User: What surface does this minibinder cover on its target, a SUKH-4 immunity protein of a toxin-antitoxin system from Dolichocephalovirinae?

Target: MALPDRLFVSTDGALYDTAAEDWSRRAPVRRRYNILTSEVTDMQDVKAALRHGPYAFPGGYPHYFVTRDGVALSFDSVRKMLYQVADDFQHDASTGWRIAAIVPNFEDDDLVCDHSGEKIPSAYGAGDESQDDDAPMAWAVGANVSGFMPDSEPVHYADWTDARRGLIDLIGQAREAYEEDSAEDAAFQTMLDALRAVPDEAEFNWGAVGYRWWLERL

Starting binder: QIERSPEFVFPMKMFGYFAIHYIAKKAGKTDPELIMELFKEVEKAVYTSENRKEVKREVKKFVKKRLLG

Structure prediction before any mutation:
């Protein structure tokens, strides 16, 4: 069932009831509704991770579940076996489905889900063969800051030209908030000039106005 | 909420977040709880407004009300 119109999920993963005019000052209905948490202490953490999906935000790092027994399980397997996951929590049991953690797979190209045998994606694990052969989406665009600033999910493009155009638009929308003669406006202009001059199919990474702005090959 | 493409959502969040930071800095109202309240208002505007112009109008409205007046 879709969420009622009055319910809103924020970027930091909290669920809010927006029926009241001052809803943004109120505590969320559920603080951890759509989020990845590294420690898993109850079924609520598992469900929040499944709502979120396996890719961290920002950065797009793939994640997987680790059981009390130290076994890796994919998000798809945990979703399919959710009844057994819930049963292990409810009975304080560990039948192979007692989730303990959610962790990123940075470099392990050999990691497989213990239940399905399917490969769990890695962020960096392609090694020297690292070009994405025949991938329908080849480029990602994003912006992020360390700490408290929420980010949006990176935008994927098949074509570098579209990716650069997307990053130009992203920067332009942030820039629009500033006055034309501000120091921030000048910093945005410098970044846009650099981005427009970047060679075809080149990656881009630039620090400006408290953010890192990037275009990267997937 | 209205289903939105990432090509709409990300730029509109950037507009809203940067508007909040800029005006909050100028107004000397940098309390983190206030900033996070305003970020939630941006997200609501992004997912409930019909187009980019409406998002920008709603963001400017609550930023002015909360940070400038």
């Amino acid at each position: 069932m879709a969420l009622p119109d009055r319910l809103f999920v924020s970027t930091d993963g909290a669920l809010y009831d927006t029926a009241a005019e001052d809803w943004s000052r109120r505590a969320p209905v559920r603080r951890r509704y759509n989020i990845l948490t590294s420690e898993v202490t109850d079924m609520q953490d598992v469900k929040a991770a499944l709502r979120h999906g396996p890719y961290a935000f920002p950065g797009g790092y793939p994640h997987y579940f680790v059981t009390r027994d130290g076994v890796a399980l994919s998000f798809d397997s945990v979703r399919k076996m959710l009844y057994q996951v819930a049963d292990d929590f409810q009975h304080d049991a560990s039948t192979g489905w007692r989730i303990a953690a959610i962790v990123p797979n940075f470099e392990d190209d050999d990691l497989v889900c213990d239940h399905s045998g399917e490969k769990i994606p890695s962020a960096y694990g392609a090694g020297d063969e690292s070009q994405d052969d025949d991938a329908p989406m080849a480029w990602a665009v994003g912006a992020n800051v360390s700490g408290f600033m929420p980010d949006s999910e990176p935008v994927h493009y098949a074509d570098w030209t579209d990716a650069r155009r997307g990053l130009i638009d992203l920067i332009g929308q942030a820039r629009e908030a500033y006055e034309e003669d501000s120091a921030e406006d000048a910093a945005f202009q410098t970044m846009l000039d650099a981005l427009r001059a970047v060679p075809d199919e080149a990656e881009f990474n630039w620090g400006a106005v408290g953010y890192r702005w990037w275009l990267e090959r997937l | 909420q209205i289903e939105r493409s990432p090509e709409f959502v990300f730029p509109m969040k950037m507009f809203g977040y940067f508007a909040i930071h800029y005006i909050a800095k100028k107004a000397g109202k940098t309390d983190p709880e206030l900033i996070m309240e305003l970020f939630k208002e941006v997200e609501k505007a992004v997912y409930t407004s019909e187009n980019r112009k409406e998002v920008k109008r709603e963001v400017k409205k609550f930023v002015k009300k909360r940070l400038l007046g």

Advisor: It covers a target helix running from D169 to A177, along with neighbouring strands and loops, a largely hydrophobic patch with an acidic rim. All structures and binding outcomes here are computed predictions, not measurements.

User: Does the binder edit E41->D improve binding, or is it a liability?

Advisor: Neither; it is predicted to be neutral. Binder E41, in helix 2, has no steady partner, and the shorter aspartate only grazes target W23 and S24. The parent, meaning the best design so far, stays unchanged.

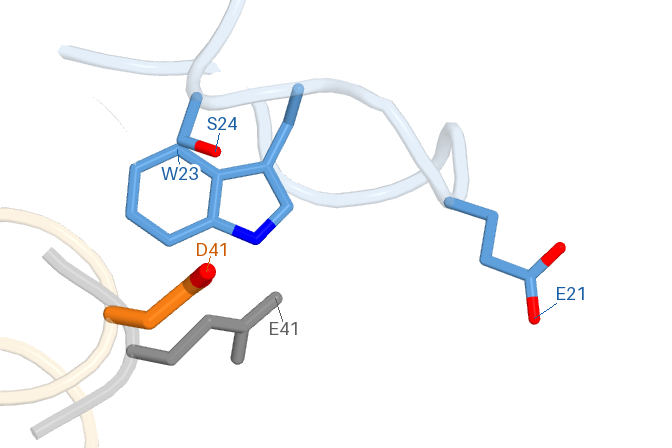
E41->D near target E21, W23 and S24, with the old side chain gray, the new one orange and target residues blue. The close-ups each come from a single predicted structure, whose polar contacts are dashed; the text counts only contacts that most of the models share.

User: Assess whether R52->D damages binding.

Advisor: It does; predicted binding suffers, so arginine stays. From helix 3, it forms a salt bridge with target D169. Aspartate probably repels that partner, though the variant cannot be placed reliably.

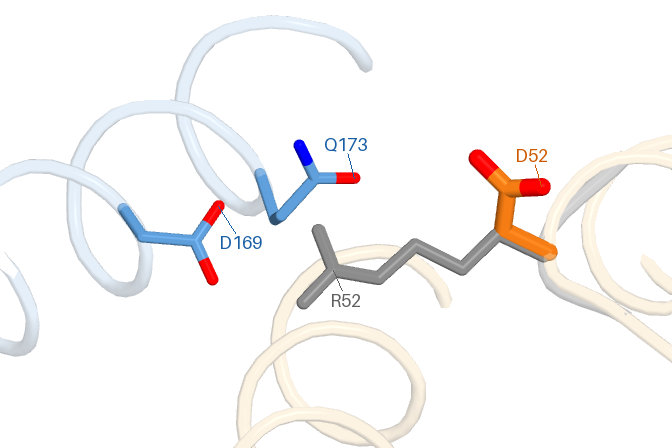
R52->D laid onto the parent's pose, with target D169 and Q173.

User: Does F18->L make the binder stickier?

Advisor: Yes, stickier in the prediction, and this becomes the parent. Leucine, in helix 1, keeps the ring's contacts with target A174, Y178, Y211 and W213 but loses F188 and V209. Binder M14 and A19 gain packing, suggesting that a smaller side chain lets the helix settle.

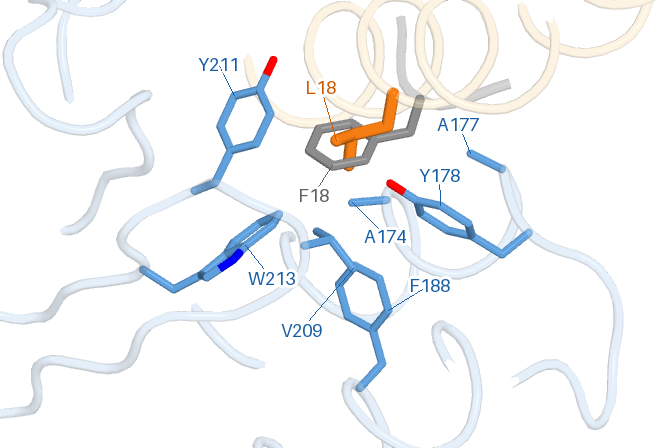
F18->L among target A174, Y178, F188, V209, Y211 and W213.

User: Would M14->L hurt the binder's grip?

Advisor: Yes, it is expected to weaken binding, so methionine stays. Both side chains reach from helix 1 to target L170, Y211 and W213, but leucine misses A143. A flexible, unbranched chain may fit this pocket better.

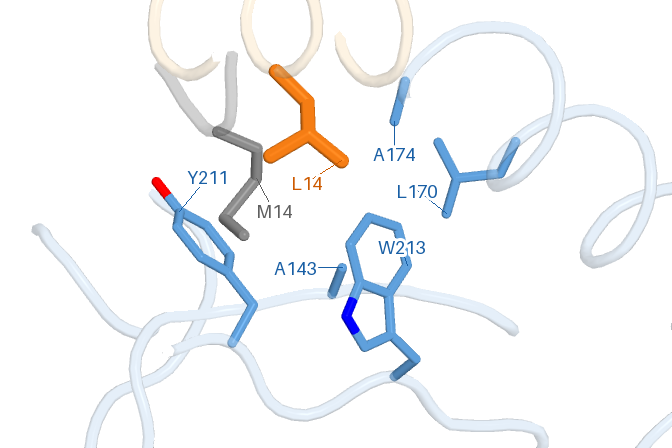
M14->L beside target A143, L170, Y211 and W213.

User: Summarise the binding consequence of V9->R + E43->D.

Advisor: Greatly reduced predicted binding, and neither edit is kept. Binder V9 has no steady partner, while E43, in helix 2, rests against target F8 and hydrogen-bonds to T11. Aspartate may fall short of them, but no dependable pose emerges, and the trial cannot separate the edits.

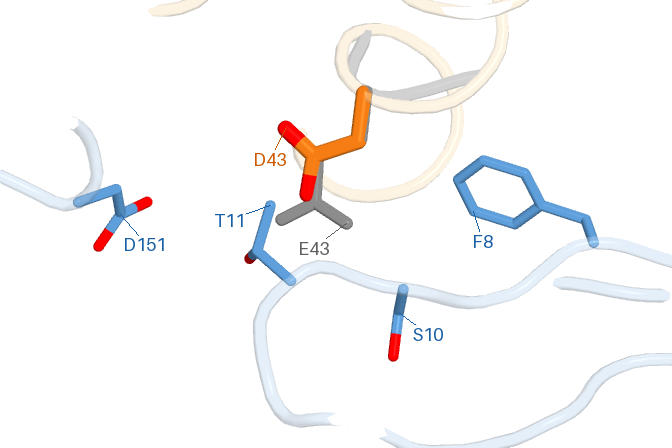
E43->D laid onto the parent's pose, with target F8, S10, T11 and D151.

User: Comment on whether A19->Y favours or disfavours binding.

Advisor: It favours modelled binding and is carried forward. Both residues sit against target A177 from helix 1, and binder Y22 regains packing with target E179. The larger ring may cover this edge of the patch more fully.

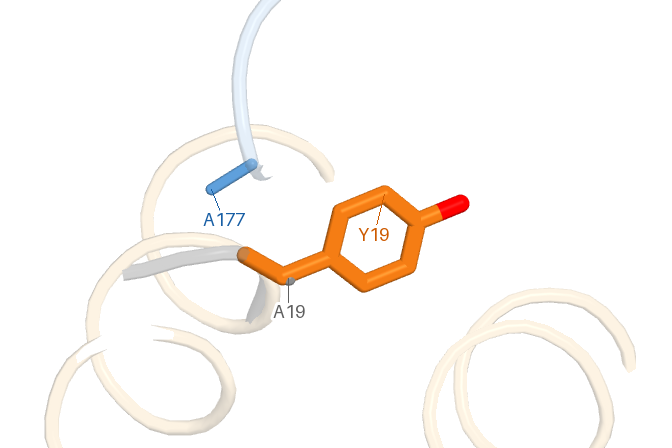
A19->Y against target A177.

User: Is F10->L an improvement or a liability?

Advisor: It improves predicted binding and joins the parent. Phenylalanine, early in helix 1, touches target G142, A143, V155 and L170; leucine here keeps the latter two. The binder shifts and its L18 reaches target V209, so less bulk may help the helix seat.

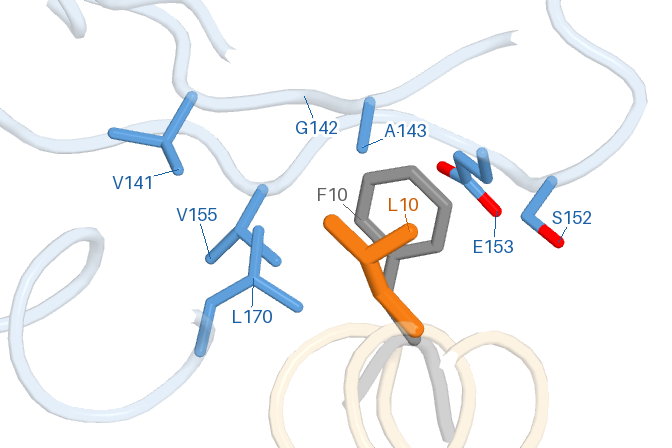
F10->L near target G142, A143, V155 and L170.

User: Does Y17->H damage binding?

Advisor: It doesn't; computed binding is stable, and the parent stands. Either ring on helix 1 merely brushes target D151 and Y211, which may be why the swap matters little.

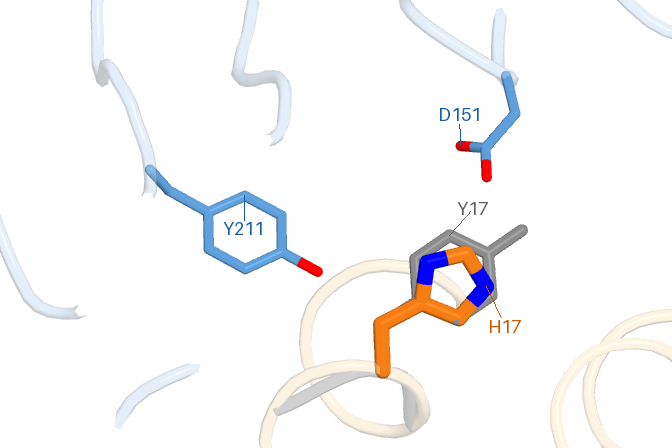
Y17->H beside target D151 and Y211.

User: Does K13->I + R52->E make the binder stickier?

Advisor: No, it is predicted to be less sticky, and both edits are dropped. In a shifted pose, isoleucine rests on target S152, which lysine only skims. Glutamate hydrogen-bonds to target Q173 but lacks arginine's salt bridge to D169. That loss is a plausible cause, given R52->D, though it is not isolated here.

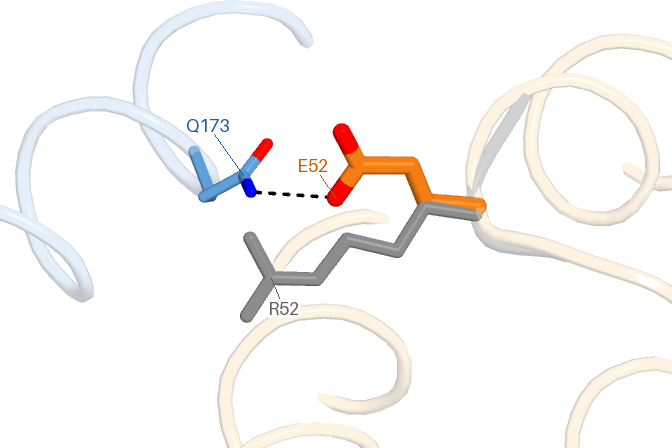
R52->E beside target Q173.

User: Would M12->Y + Y19->L hurt the grip?

Advisor: Yes, modelled binding weakens sharply, so the parent stays. Leucine preserves the contact with target A177, but the new tyrosine hardly reaches target Q173, where methionine packs. The binder moves, and its R52 loses target D169 and Q173. Either edit could be responsible.

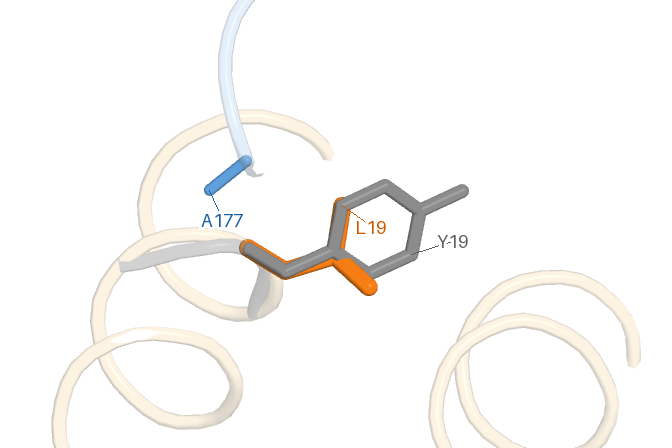
Y19->L against target A177.

User: What is the binding consequence of Y22->N + F39->A?

Advisor: Enhanced binding is predicted, and both edits enter the parent. Tyrosine, in helix 1, lies against target Y178 and E179. As the pose shifts, asparagine keeps Y178 and hydrogen-bonds to the target backbone at A177, so a small amide may suit this rim. Binder position 39 has no steady contact before or after, but its contribution cannot be excluded.

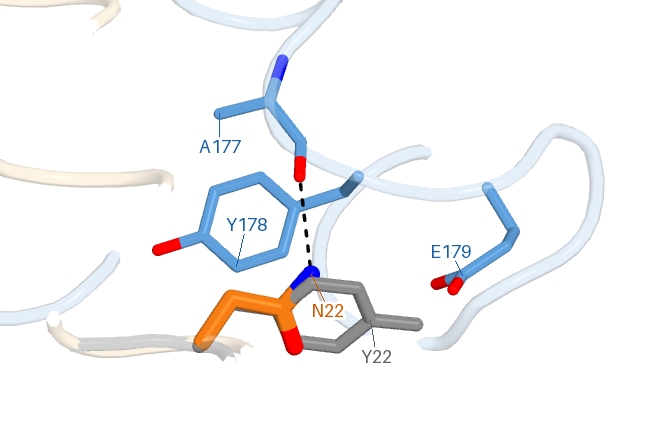
Y22->N near target A177, Y178 and E179.

User: Does M12->T favour or disfavour binding?

Advisor: It disfavours predicted binding and is set aside. Methionine leans on target Q173, whereas threonine finds no lasting partner and the pose changes. Its short, branched side chain probably lacks the reach, and may suit helix 1 less well.

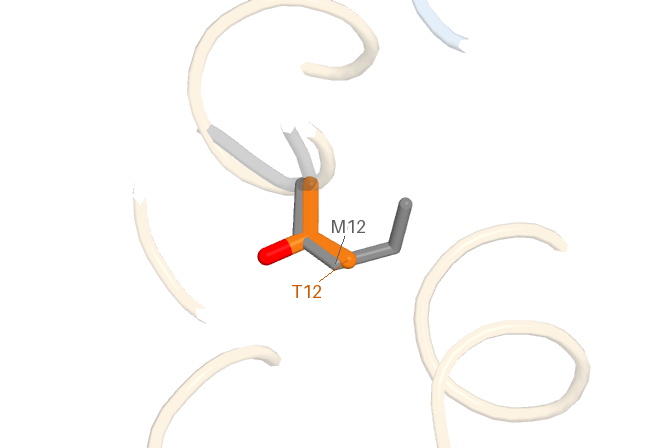
M12->T, with no target residue close enough to draw.

User: Does F15->T improve binding, or is it a liability?

Advisor: It's a large predicted liability, so phenylalanine stays. The ring, on helix 1, covers target E176 and A177, while the variant has no trustworthy placement. Threonine likely offers too little hydrophobic surface to replace it.

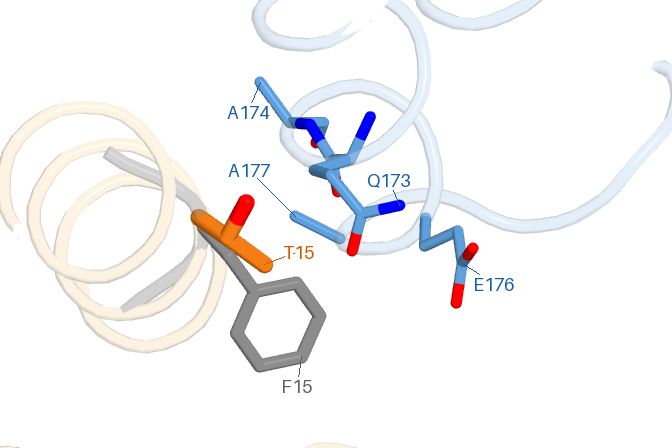
F15->T laid onto the parent's pose, with target Q173, A174, E176 and A177.

User: Assess whether L10->F + N22->E damages binding.

Advisor: It does; computed binding suffers badly, and neither edit is kept. Binder L10 nestles against target G142, V155 and L170, and binder N22 bonds to the backbone of target A177; the variant's contacts are uncertain. Phenylalanine restores bulk that fares worse in the earlier comparison, and glutamate may repel target E179, so both could contribute.

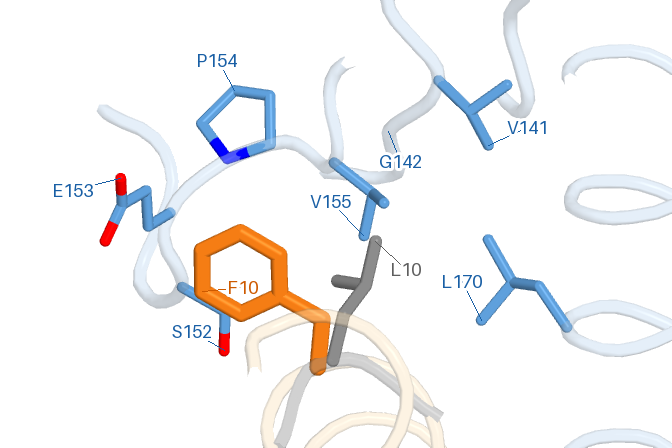
L10->F laid onto the parent's pose, with target G142, S152, V155 and L170.

User: Does T30->D make the binder stickier?

Advisor: No, about equally sticky as modelled, and the parent is retained. The pose shifts, but neither residue at this loop position holds onto the target.

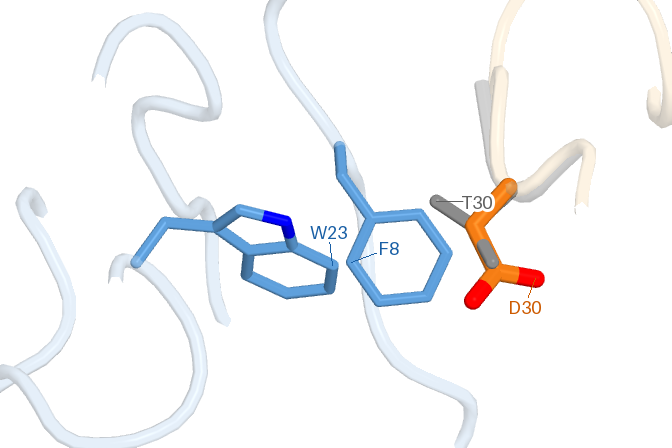
T30->D with target F8 and W23.

User: Would T48->E hurt the grip?

Advisor: No, binding is expected to hold steady, leaving the parent in place. Despite some movement of the binder, this helix 2 position has no consistent partner with either side chain.

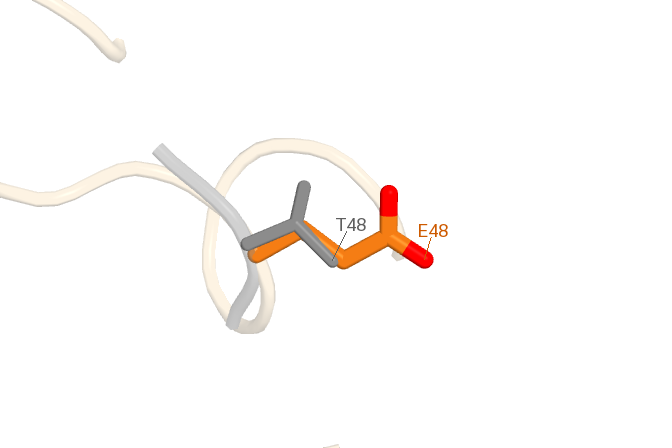
T48->E, with no target residue near enough to show.

User: Summarise what T30->N does to binding.

Advisor: Predicted binding is essentially unaltered, and the edit is not adopted. Like threonine, asparagine makes no steady contact from the loop. The pose shifts and binder Y17 leaves target D151, apparently at little cost.

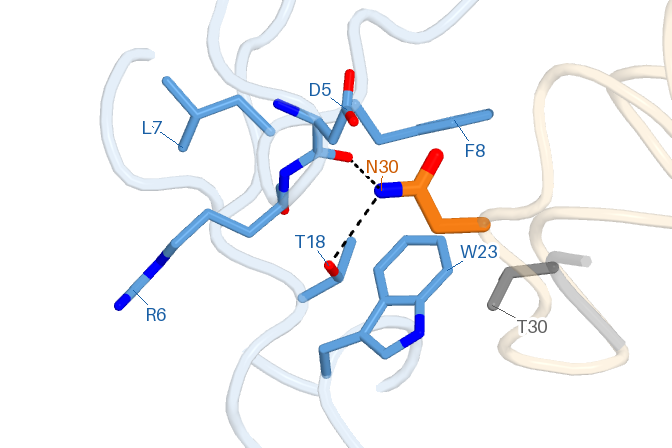
T30->N with target D5, R6, L7, F8, T18 and W23.

User: Which design is best overall?

Advisor: The one carrying F10->L + F18->L + A19->Y + Y22->N + F39->A, which is predicted to bind far better than the start, with a confidently modelled interface.

Its sequence: QIERSPEFVLPMKMFGYLYIHNIAKKAGKTDPELIMELAKEVEKAVYTSENRKEVKREVKKFVKKRLLG

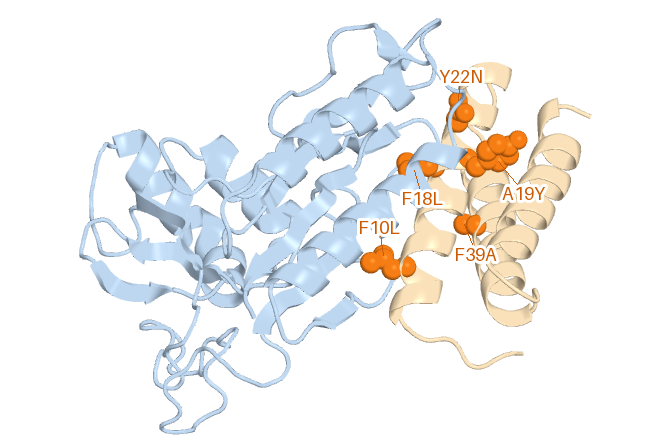
The whole final complex, with the target pale blue, the binder pale orange and side chains that differ from the start as orange spheres.

User: What does this target want from a binder?

Advisor: The predictions favour a helix with a carefully sized hydrophobic face. Leucine beats phenylalanine at binder position 10, over target V155 and L170, and at 18, among target Y178, Y211 and W213. Methionine suits binder positions 12 and 14, while aromatic rings at 15 and 19 cover target A177.

At the rim, they favour binder R52 paired with target D169, and asparagine at binder position 22, although that gain is seen only alongside F39->A. Binder K26 and K56 also form salt bridges, with target E179 and E176, but no trial tests them.

The predictions argue against acids at binder position 52, threonine at 12 or 15, and leucine at 14. The edits tried at binder positions 17, 30, 41 and 48 make little difference.